# A nanobody against bacterial MIF

A tryptophan sits in a loop of this bacterial macrophage migration inhibitory factor (MIF), with valines on one side and, on the other, acidic residues and a second tryptophan. The structures and binding effects described here all come from computation, and none has been measured.

Target sequence: MPIANCFIKDKHVSQQELQELTERWAEQVNVDIKDICLTFIPNCMQGGQQYDVLVNLYLPSLWDQDNIKQIQKSLLNILKGFFGTEASEIFIMTSIIRSGHVVEDGEIVEW

Starting nanobody: QVQLQESGGGLVQPGGSLRLSCAASGTFFVFAPLGWYRQAPGKERELVASIRWNNKAEYAESVEGRFTISRDNVKNTLYLQMNSLKPEDTAMYYCRDEVKKSWGQGTQVTVSS

In silico complex, binder last:
């Protein structure tokens, strides 16, 4: 963890580009590449307010508010640079996951 | 970017205990996988203990049951509690940020009668 699901309106992204972007984000936030996941969900239809990228970000409850703000800004900056878009076209919503609410490698993960 | 400073080493008798500390400065400490390593004279550095973001720890067989790795995310400090020390634990001990692959300066632990 972190886990970021990115809903992308109309840009094609290769698996190689996604891997490189995820590696850059992992390095910026000092997370092991094996502990982070960035998922792109392409070709999303949006009703109402439109975004080039709409993000659901999931973080563990271990992180304090300042760390949450910093990782949100890091994600915003890498997505802005990658898509060549304005910050106003990227929406990030963060959910905090409680200890014991993750299954990884067939095990309930507690912290 | 991340600076690491070890402390808490010293001279101790066999069977004694020490607690090593590694103070980290910089951002994203709570996210980082961290490790304690040691280097005895004439040997290569070896992993002693590691800790994941979720505080799950792994230990070298030679120290399991005697050493405990932990961290305090409020103080940005990594710890190694060393109990039941043996002469073969004599080494320079280093903490490491496993993502940035950066090292502290080390702290000497000497176990002798």
């Amino acid at each position: 963890m972190p886990i970021a699901n990115c809903f992308i309106k109309d840009k094609h992204v290769s698996q190689q580009e996604l891997q490189e972007l995820t590696e850059r984000w992992a390095e910026q936030v000092n997370v092991d590449i094996k502990d982070i996941c960035l998922t792109f969900i392409p070709n999303c239809m949006q009703g109402g307010q439109q975004y080039d990228v709409l993000v659901n970000l999931y973080l563990p409850s271990l992180w304090d508010q300042d760390n949450i703000k910093q990782i949100q800004k890091s994600l915003l900056n890498i997505l802005k640079g990658f898509f060549g878009t304005e910050a106003s076209e990227i929406f990030i919503m963060t959910s905090i996951i409680r200890s014991g609410h993750v299954v990884e490698d067939g095990e309930i993960v507690e912290w | 970017q991340v600076q690491l400073q070890e402390s808490g080493g010293g001279l101790v008798q066999p069977g004694g205990s020490l607690r090593l500390s590694c103070a980290a400065s910089g951002t994203f400490f709570v996210f980082a996988p961290l490790g304690w390593y040691r280097q005895a004279p004439g040997k290569e550095r070896e992993l002693v203990a590691s800790i994941r973001w979720n505080n799950k720890a792994e230990y070298a067989e030679s120290v399991e049951g005697r050493f405990t790795i932990s961290r305090d995310n409020v103080k940005n400090t990594l710890y190694l509690q060393m109990n039941s020390l043996k002469p073969e634990d004599t080494a320079m001990y280093y903490c490491r940020d496993e993502v940035k692959k950066s090292w502290g300066q080390g702290t000497q632990v000497t176990v002798s009668s």

Numbering is sequential along each chain, with no antibody scheme. Substitutions are always in the nanobody, and target residues are marked as such. The starting design is the first to serve as the best design so far.

## The target's W63 and its surroundings

Trial 1 makes F28V and F31I in CDR1. F28 rests against the target's V29 and Q70, and F31 against its V31, W63 and N67. Predicted binding is reduced. The variant has no reliable placement, so neither substitution can be singled out.

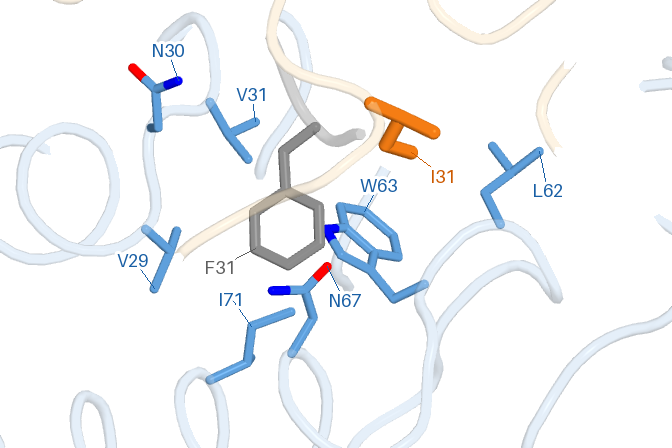
F31I near the target's V31, W63 and N67, with the old side chain gray, the new one orange and target residues blue. Here and below, any dashes link polar atoms that lie close in one sampled model; the text follows the consensus of the predictions, so the two can differ.

Trial 2 combines F28Y, at the ring touching the target's V29 and Q70, with D97S in CDR3, where the aspartate hydrogen-bonds to the target's N30. This pair is predicted to destabilize the complex. Its geometry is uncertain, though serine may be too short to keep the bond.

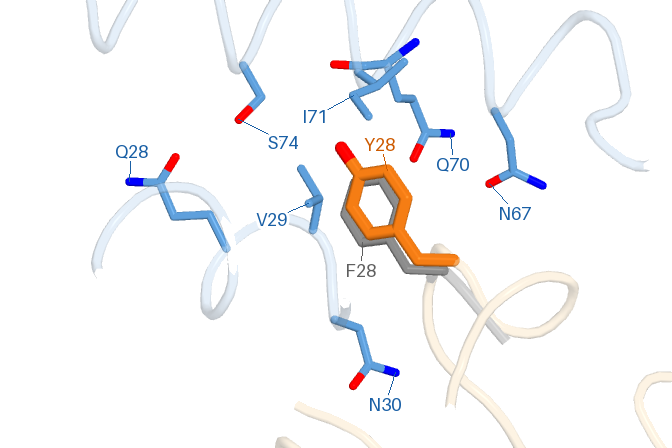
F28Y beside the target's V29, Q70 and I71.

Trial 3 pairs F28Y with V30I, replacing a valine that only grazes the target's W63 and N67. Predicted binding is essentially unchanged, and the starting design stays. Y28 meets the target's Q28 and V29, while I30 finds no lasting contact. Tyrosine appears tolerable, which casts suspicion on D97S in trial 2.

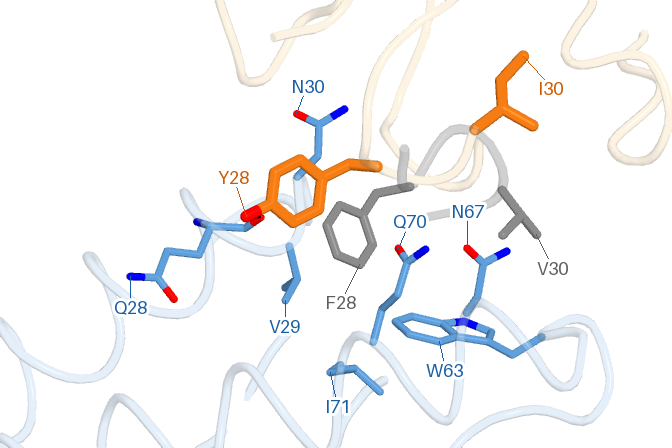
F28Y and V30I with the target's Q28, V29, W63 and N67.

Trial 4 introduces F28W, next to the target's V29 and Q70, and N54D in CDR2, where the asparagine lies against the target's V109 and W111. The variant is predicted to bind far worse. No dependable pose emerges to show which substitution is responsible.

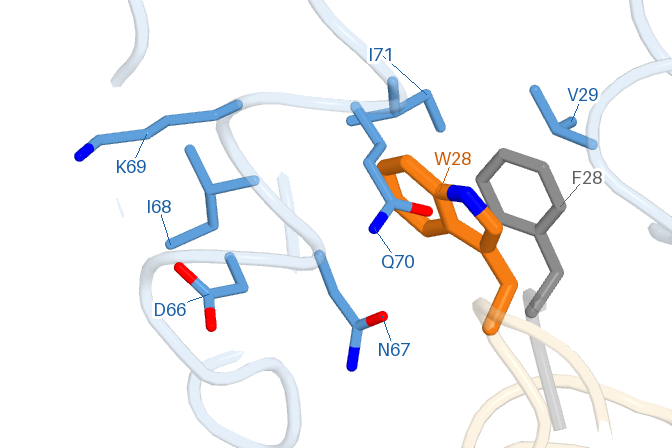
F28W, overlaid on the earlier design's pose, near the target's V29, N67 and Q70.

Trial 5 takes N54D, again at the target's V109 and W111, with D97T, at the hydrogen bond to its N30. Predicted binding is sharply reduced, and the placement is unresolved. Two large losses now share N54D, so aspartate may fit poorly here, although it is never tested alone.

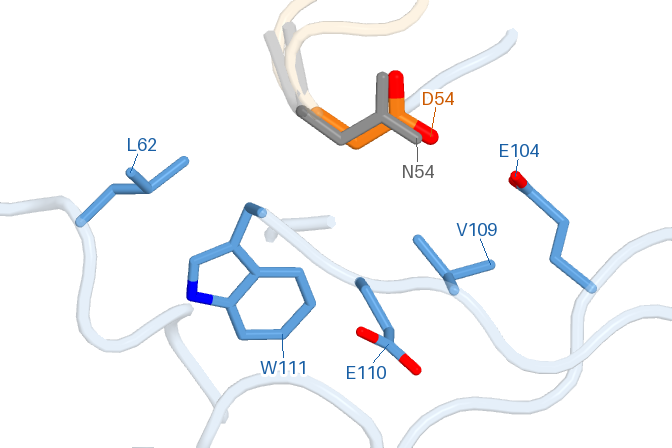
N54D, overlaid on the earlier design's pose, near the target's E104, V109 and W111.

Trial 6 makes F28I and F31L, replacing the rings that touch the target's V29 and Q70 and its V31, W63 and N67. By the model, this design is less likely to bind. It yields no trustworthy structure to explain why.

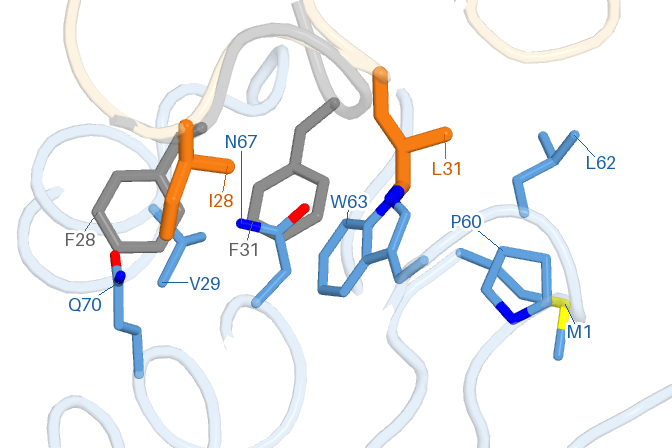
F28I and F31L among the target's V29, W63, N67 and Q70.

Trial 7 changes the same two rings through F28I and F31T, and adds V30A at the edge of the target's W63 and N67. The set is predicted to stabilize the complex, and all three substitutions are carried forward. I28 touches the target's V29 and W63, and its backbone hydrogen-bonds to the target's N30, as does the nanobody's T27. A30 and T31 both meet the target's W63, with T31 hydrogen-bonding to it and also reaching the target's L62. Since trial 6 also had F28I, the difference lies at positions 30 and 31, where smaller side chains may let the loop settle closer.

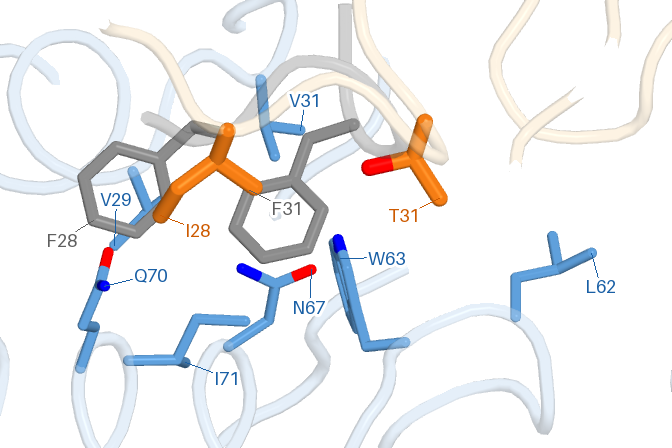
F28I and F31T with the target's V29, L62 and W63.

## The acidic patch and the target's N30 loop

Trial 8 brings P33F, R52T and D97Y. P33 lies against the target's D32, R52 forms salt bridges with its D35 and E104, and D97 bonds to its N30. Together they are predicted to be very harmful. The pose is uncertain, but losing the arginine's positive charge beside an acidic surface is a plausible cost.

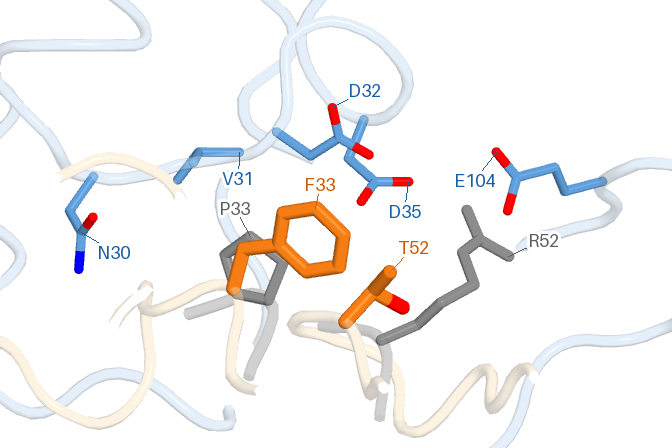
R52T and P33F facing the target's D32, D35 and E104.

Trial 9 makes I28L, where isoleucine touches the target's V29 and W63, and P33N, beside the target's D32. Predicted binding is greatly improved, and both substitutions join the best design so far. L28 contacts the target's V29, N67 and Q70 and keeps the backbone bond to its N30. N33 hydrogen-bonds to the target's D35. Nearby, T31 now bonds to the backbone of the target's V29 and N30, and A30 makes a backbone bond with the target's W63, although T27 loses its bond. The gain probably reflects a better-seated CDR1 as a whole.

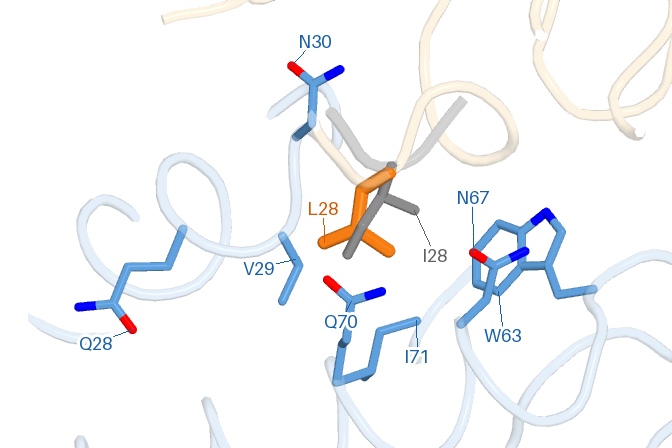
I28L among the target's V29, N30, N67 and Q70.

Trial 10 combines N54G, at the target's V109 and W111, with D97Q, at the bond to its N30. The design is predicted to bind much worse. G54 only brushes the target's V109 and E110, and Q97 holds no steady contact. Two interactions disappear at once, and either could matter.

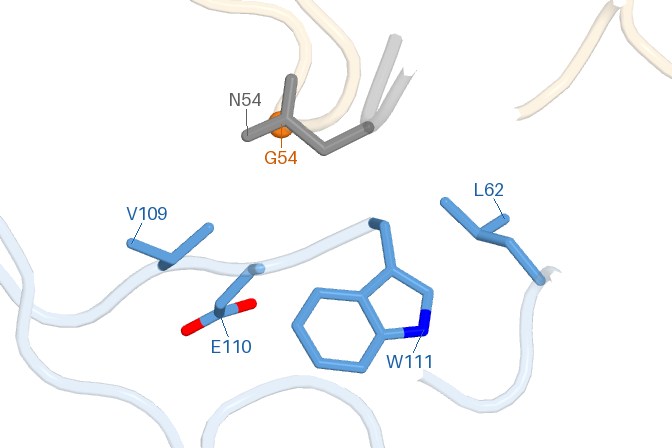
N54G near the target's V109, E110 and W111.

Trial 11 makes L28F and A32G. The leucine sits against the target's V29, N67 and Q70, while the alanine hardly reaches its N30. The pair is predicted to be harmful. F28 picks up the target's Q28 and I71 but leaves its N67, and G32 remains marginal. The ring may fit less well, or glycine may loosen the loop.

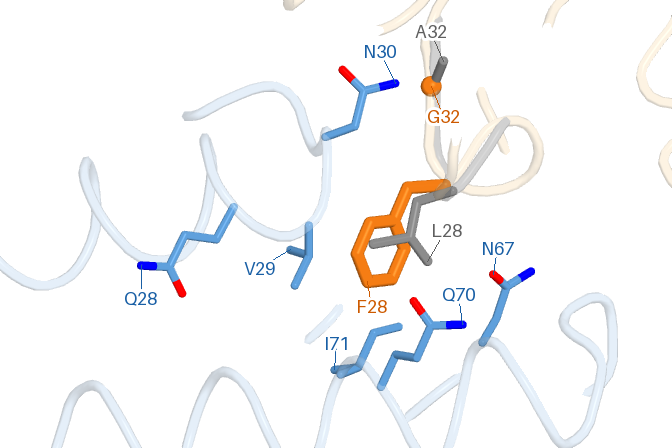
L28F and A32G with the target's Q28, V29, N30 and I71.

Trial 12 tests T31V and R52D. T31 bonds to the backbone of the target's V29 and N30 and touches its V31 and W63, while R52 pairs with its D35 and E104. These substitutions are predicted to destabilize the complex severely, and no clear pose results. Valine lacks threonine's hydroxyl, and aspartate would face like charges, so both are suspect.

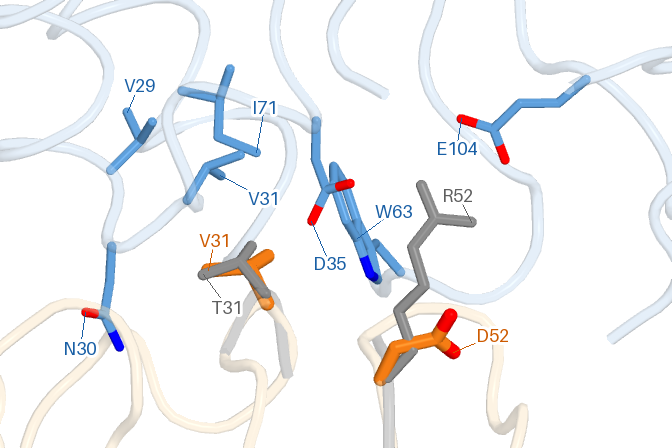
T31V and R52D, overlaid on the earlier design's pose, near the target's V29, N30, D35 and E104.

## The target's W111 and the wider interface

Trial 13 makes N54E, against the target's V109 and W111, and K100S, where the CDR3 lysine leans on the target's N30. The variant is predicted to bind better and becomes the best design so far. E54 keeps both neighbors, S100 scarcely touches the target's N30, and the nanobody's T27 now rests against that residue. R52 loses its salt bridge to the target's E104 but keeps the one to its D35. These contacts do not readily explain the gain. Glutamate may suit the spot better than aspartate because its longer chain can cover a nonpolar surface while holding the charge farther out.

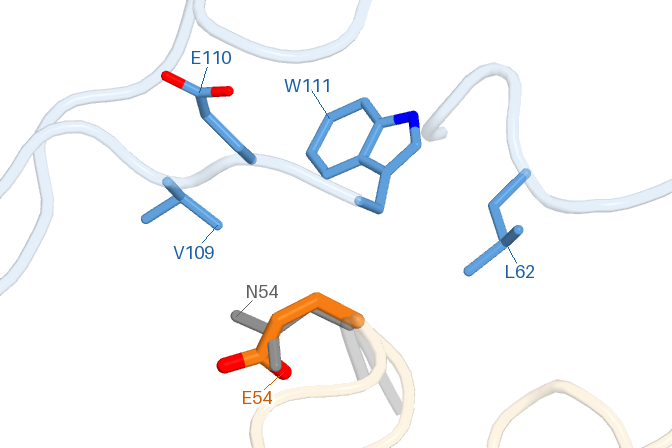
N54E beside the target's V109, E110 and W111.

Trial 14 introduces T31S, at the bonds to the backbone of the target's V29 and N30, and N33G, at the bond to its D35. By the model, the result is far less likely to bind. With the placement in doubt, chemistry offers only a guess: serine lacks a methyl for nonpolar contact, and glycine has no side chain to reach the aspartate.

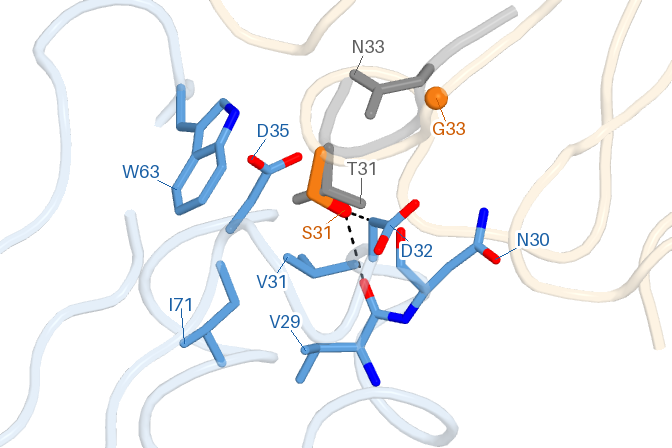
T31S and N33G with the target's V29, N30, D35 and W63.

Trial 15 makes T27Y, N55W and V99I. T27 touches the target's N30, N55 skims its L62, and V99 lies along its N30, V31 and D32. Predicted binding is heavily reduced. Y27 and I99 keep the same partners, and W55 sits more fully against the target's L62. Crowding from three larger side chains is possible, but the contacts reveal no cause.

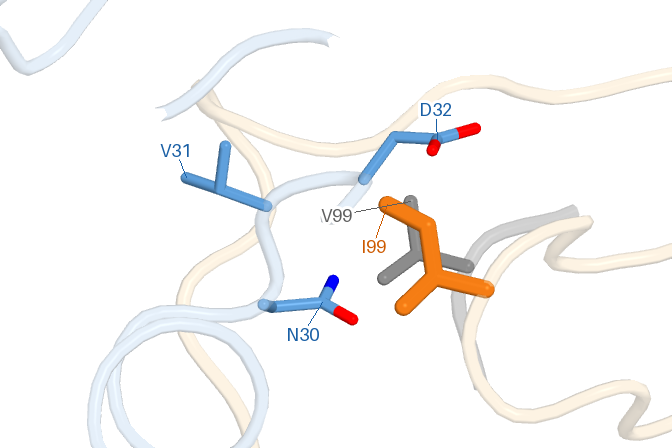
V99I along the target's N30, V31 and D32.

Trial 16 pairs L28F, at the target's V29, N67 and Q70, with E54H, at its V109 and W111. This design is predicted to bind worse. F28 again trades the target's N67 for its Q28 and I71, H54 keeps both neighbors, and R52 regains the salt bridge to the target's E104. That bridge evidently does not ensure a gain. Two losses with L28F hint that leucine suits this version of the loop.

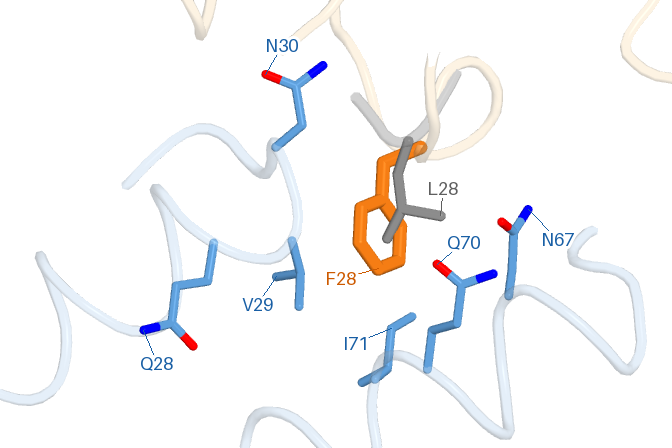
L28F near the target's Q28, V29, Q70 and I71.

Trial 17 makes N33E, where asparagine bonds to the target's D35, and E54K, against its V109 and W111. The combination is predicted to be strongly harmful. E33 lands close to the target's negatively charged D32 and D35. K54 forms a salt bridge with the target's E104 but leaves its W111. Repulsion at position 33, perhaps with the lost tryptophan contact, probably outweighs the new bridge.

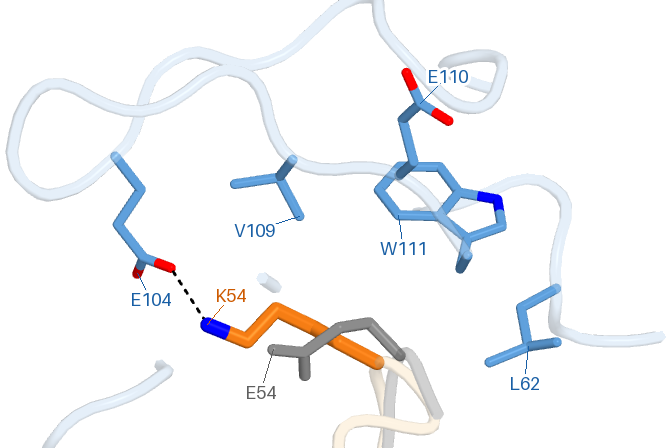
E54K with the target's E104, V109 and W111.

Trial 18 tests T31F and W53Y. T31 bonds to the backbone of the target's V29 and N30, and W53 nestles among its M1, P60, W63 and W111. Predicted binding is greatly reduced. F31 spreads from the target's V29 and V31 to its W63, N67, Q70 and I71, but threonine's bonds vanish, as does the backbone bond from L28. Y53 bonds to the backbone of the target's M1 and touches its D35 and W63, giving up its P60 and W111. Broader contact at position 31 apparently cannot repay these losses.

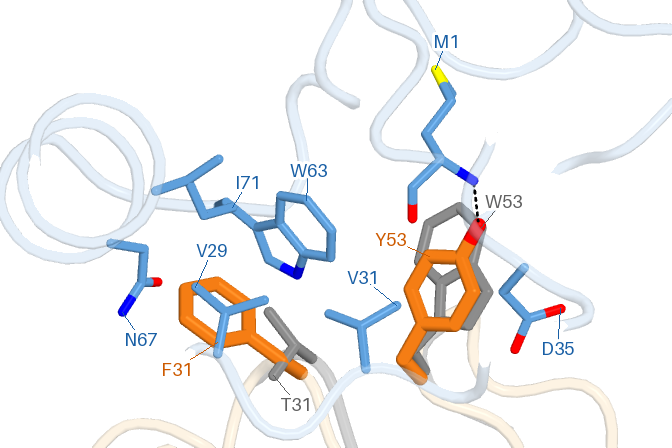
T31F and W53Y among the target's M1, V29, D35 and W63.

Trial 19 combines T31D, at the bonds to the backbone of the target's V29 and N30, with R52H, at the salt bridge to its D35. The pair is predicted to destabilize the complex substantially, leaving no credible pose. Aspartate would bring charge against the target's V31 and W63, and the shorter, mostly neutral histidine is probably a poor stand-in for arginine.

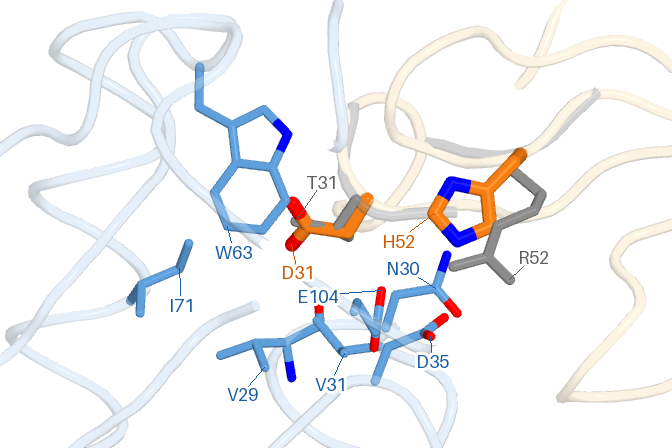
T31D and R52H, overlaid on the earlier design's pose, near the target's V31, D35 and W63.

## The whole interface

The best design overall comes from trial 13 and carries F28L, V30A, F31T, P33N, N54E and K100S. It is predicted to bind far better than the starting nanobody, with a confidently modelled interface.

Final nanobody: QVQLQESGGGLVQPGGSLRLSCAASGTLFATANLGWYRQAPGKERELVASIRWENKAEYAESVEGRFTISRDNVKNTLYLQMNSLKPEDTAMYYCRDEVSKSWGQGTQVTVSS

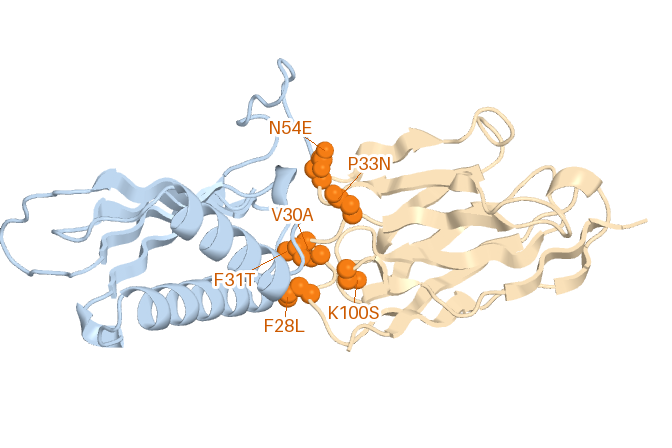
The final complex, with the target pale blue, the nanobody pale orange and side chains that differ from the start as orange spheres.

The predictions favor a compact CDR1 hydrogen-bonded to the target: leucine at 28 against the target's V29, N67 and Q70, alanine at 30 beside its W63, and threonine at 31 reaching the backbone of its V29 and N30. At the target's D35, they favor a neutral donor at position 33 and arginine at 52. Tryptophan at 53 and glutamate at 54 share the surface around the target's W111. In CDR3, D97 and V99 hold the target's N30 loop, and a small serine suffices at 100.

Because substitutions always came in groups, each preference is an inference. The predictions argue against negative charge at 33 or 52, aspartate or glycine at 54, replacing T31, R52 or D97, and adding bulk merely to touch more of the target.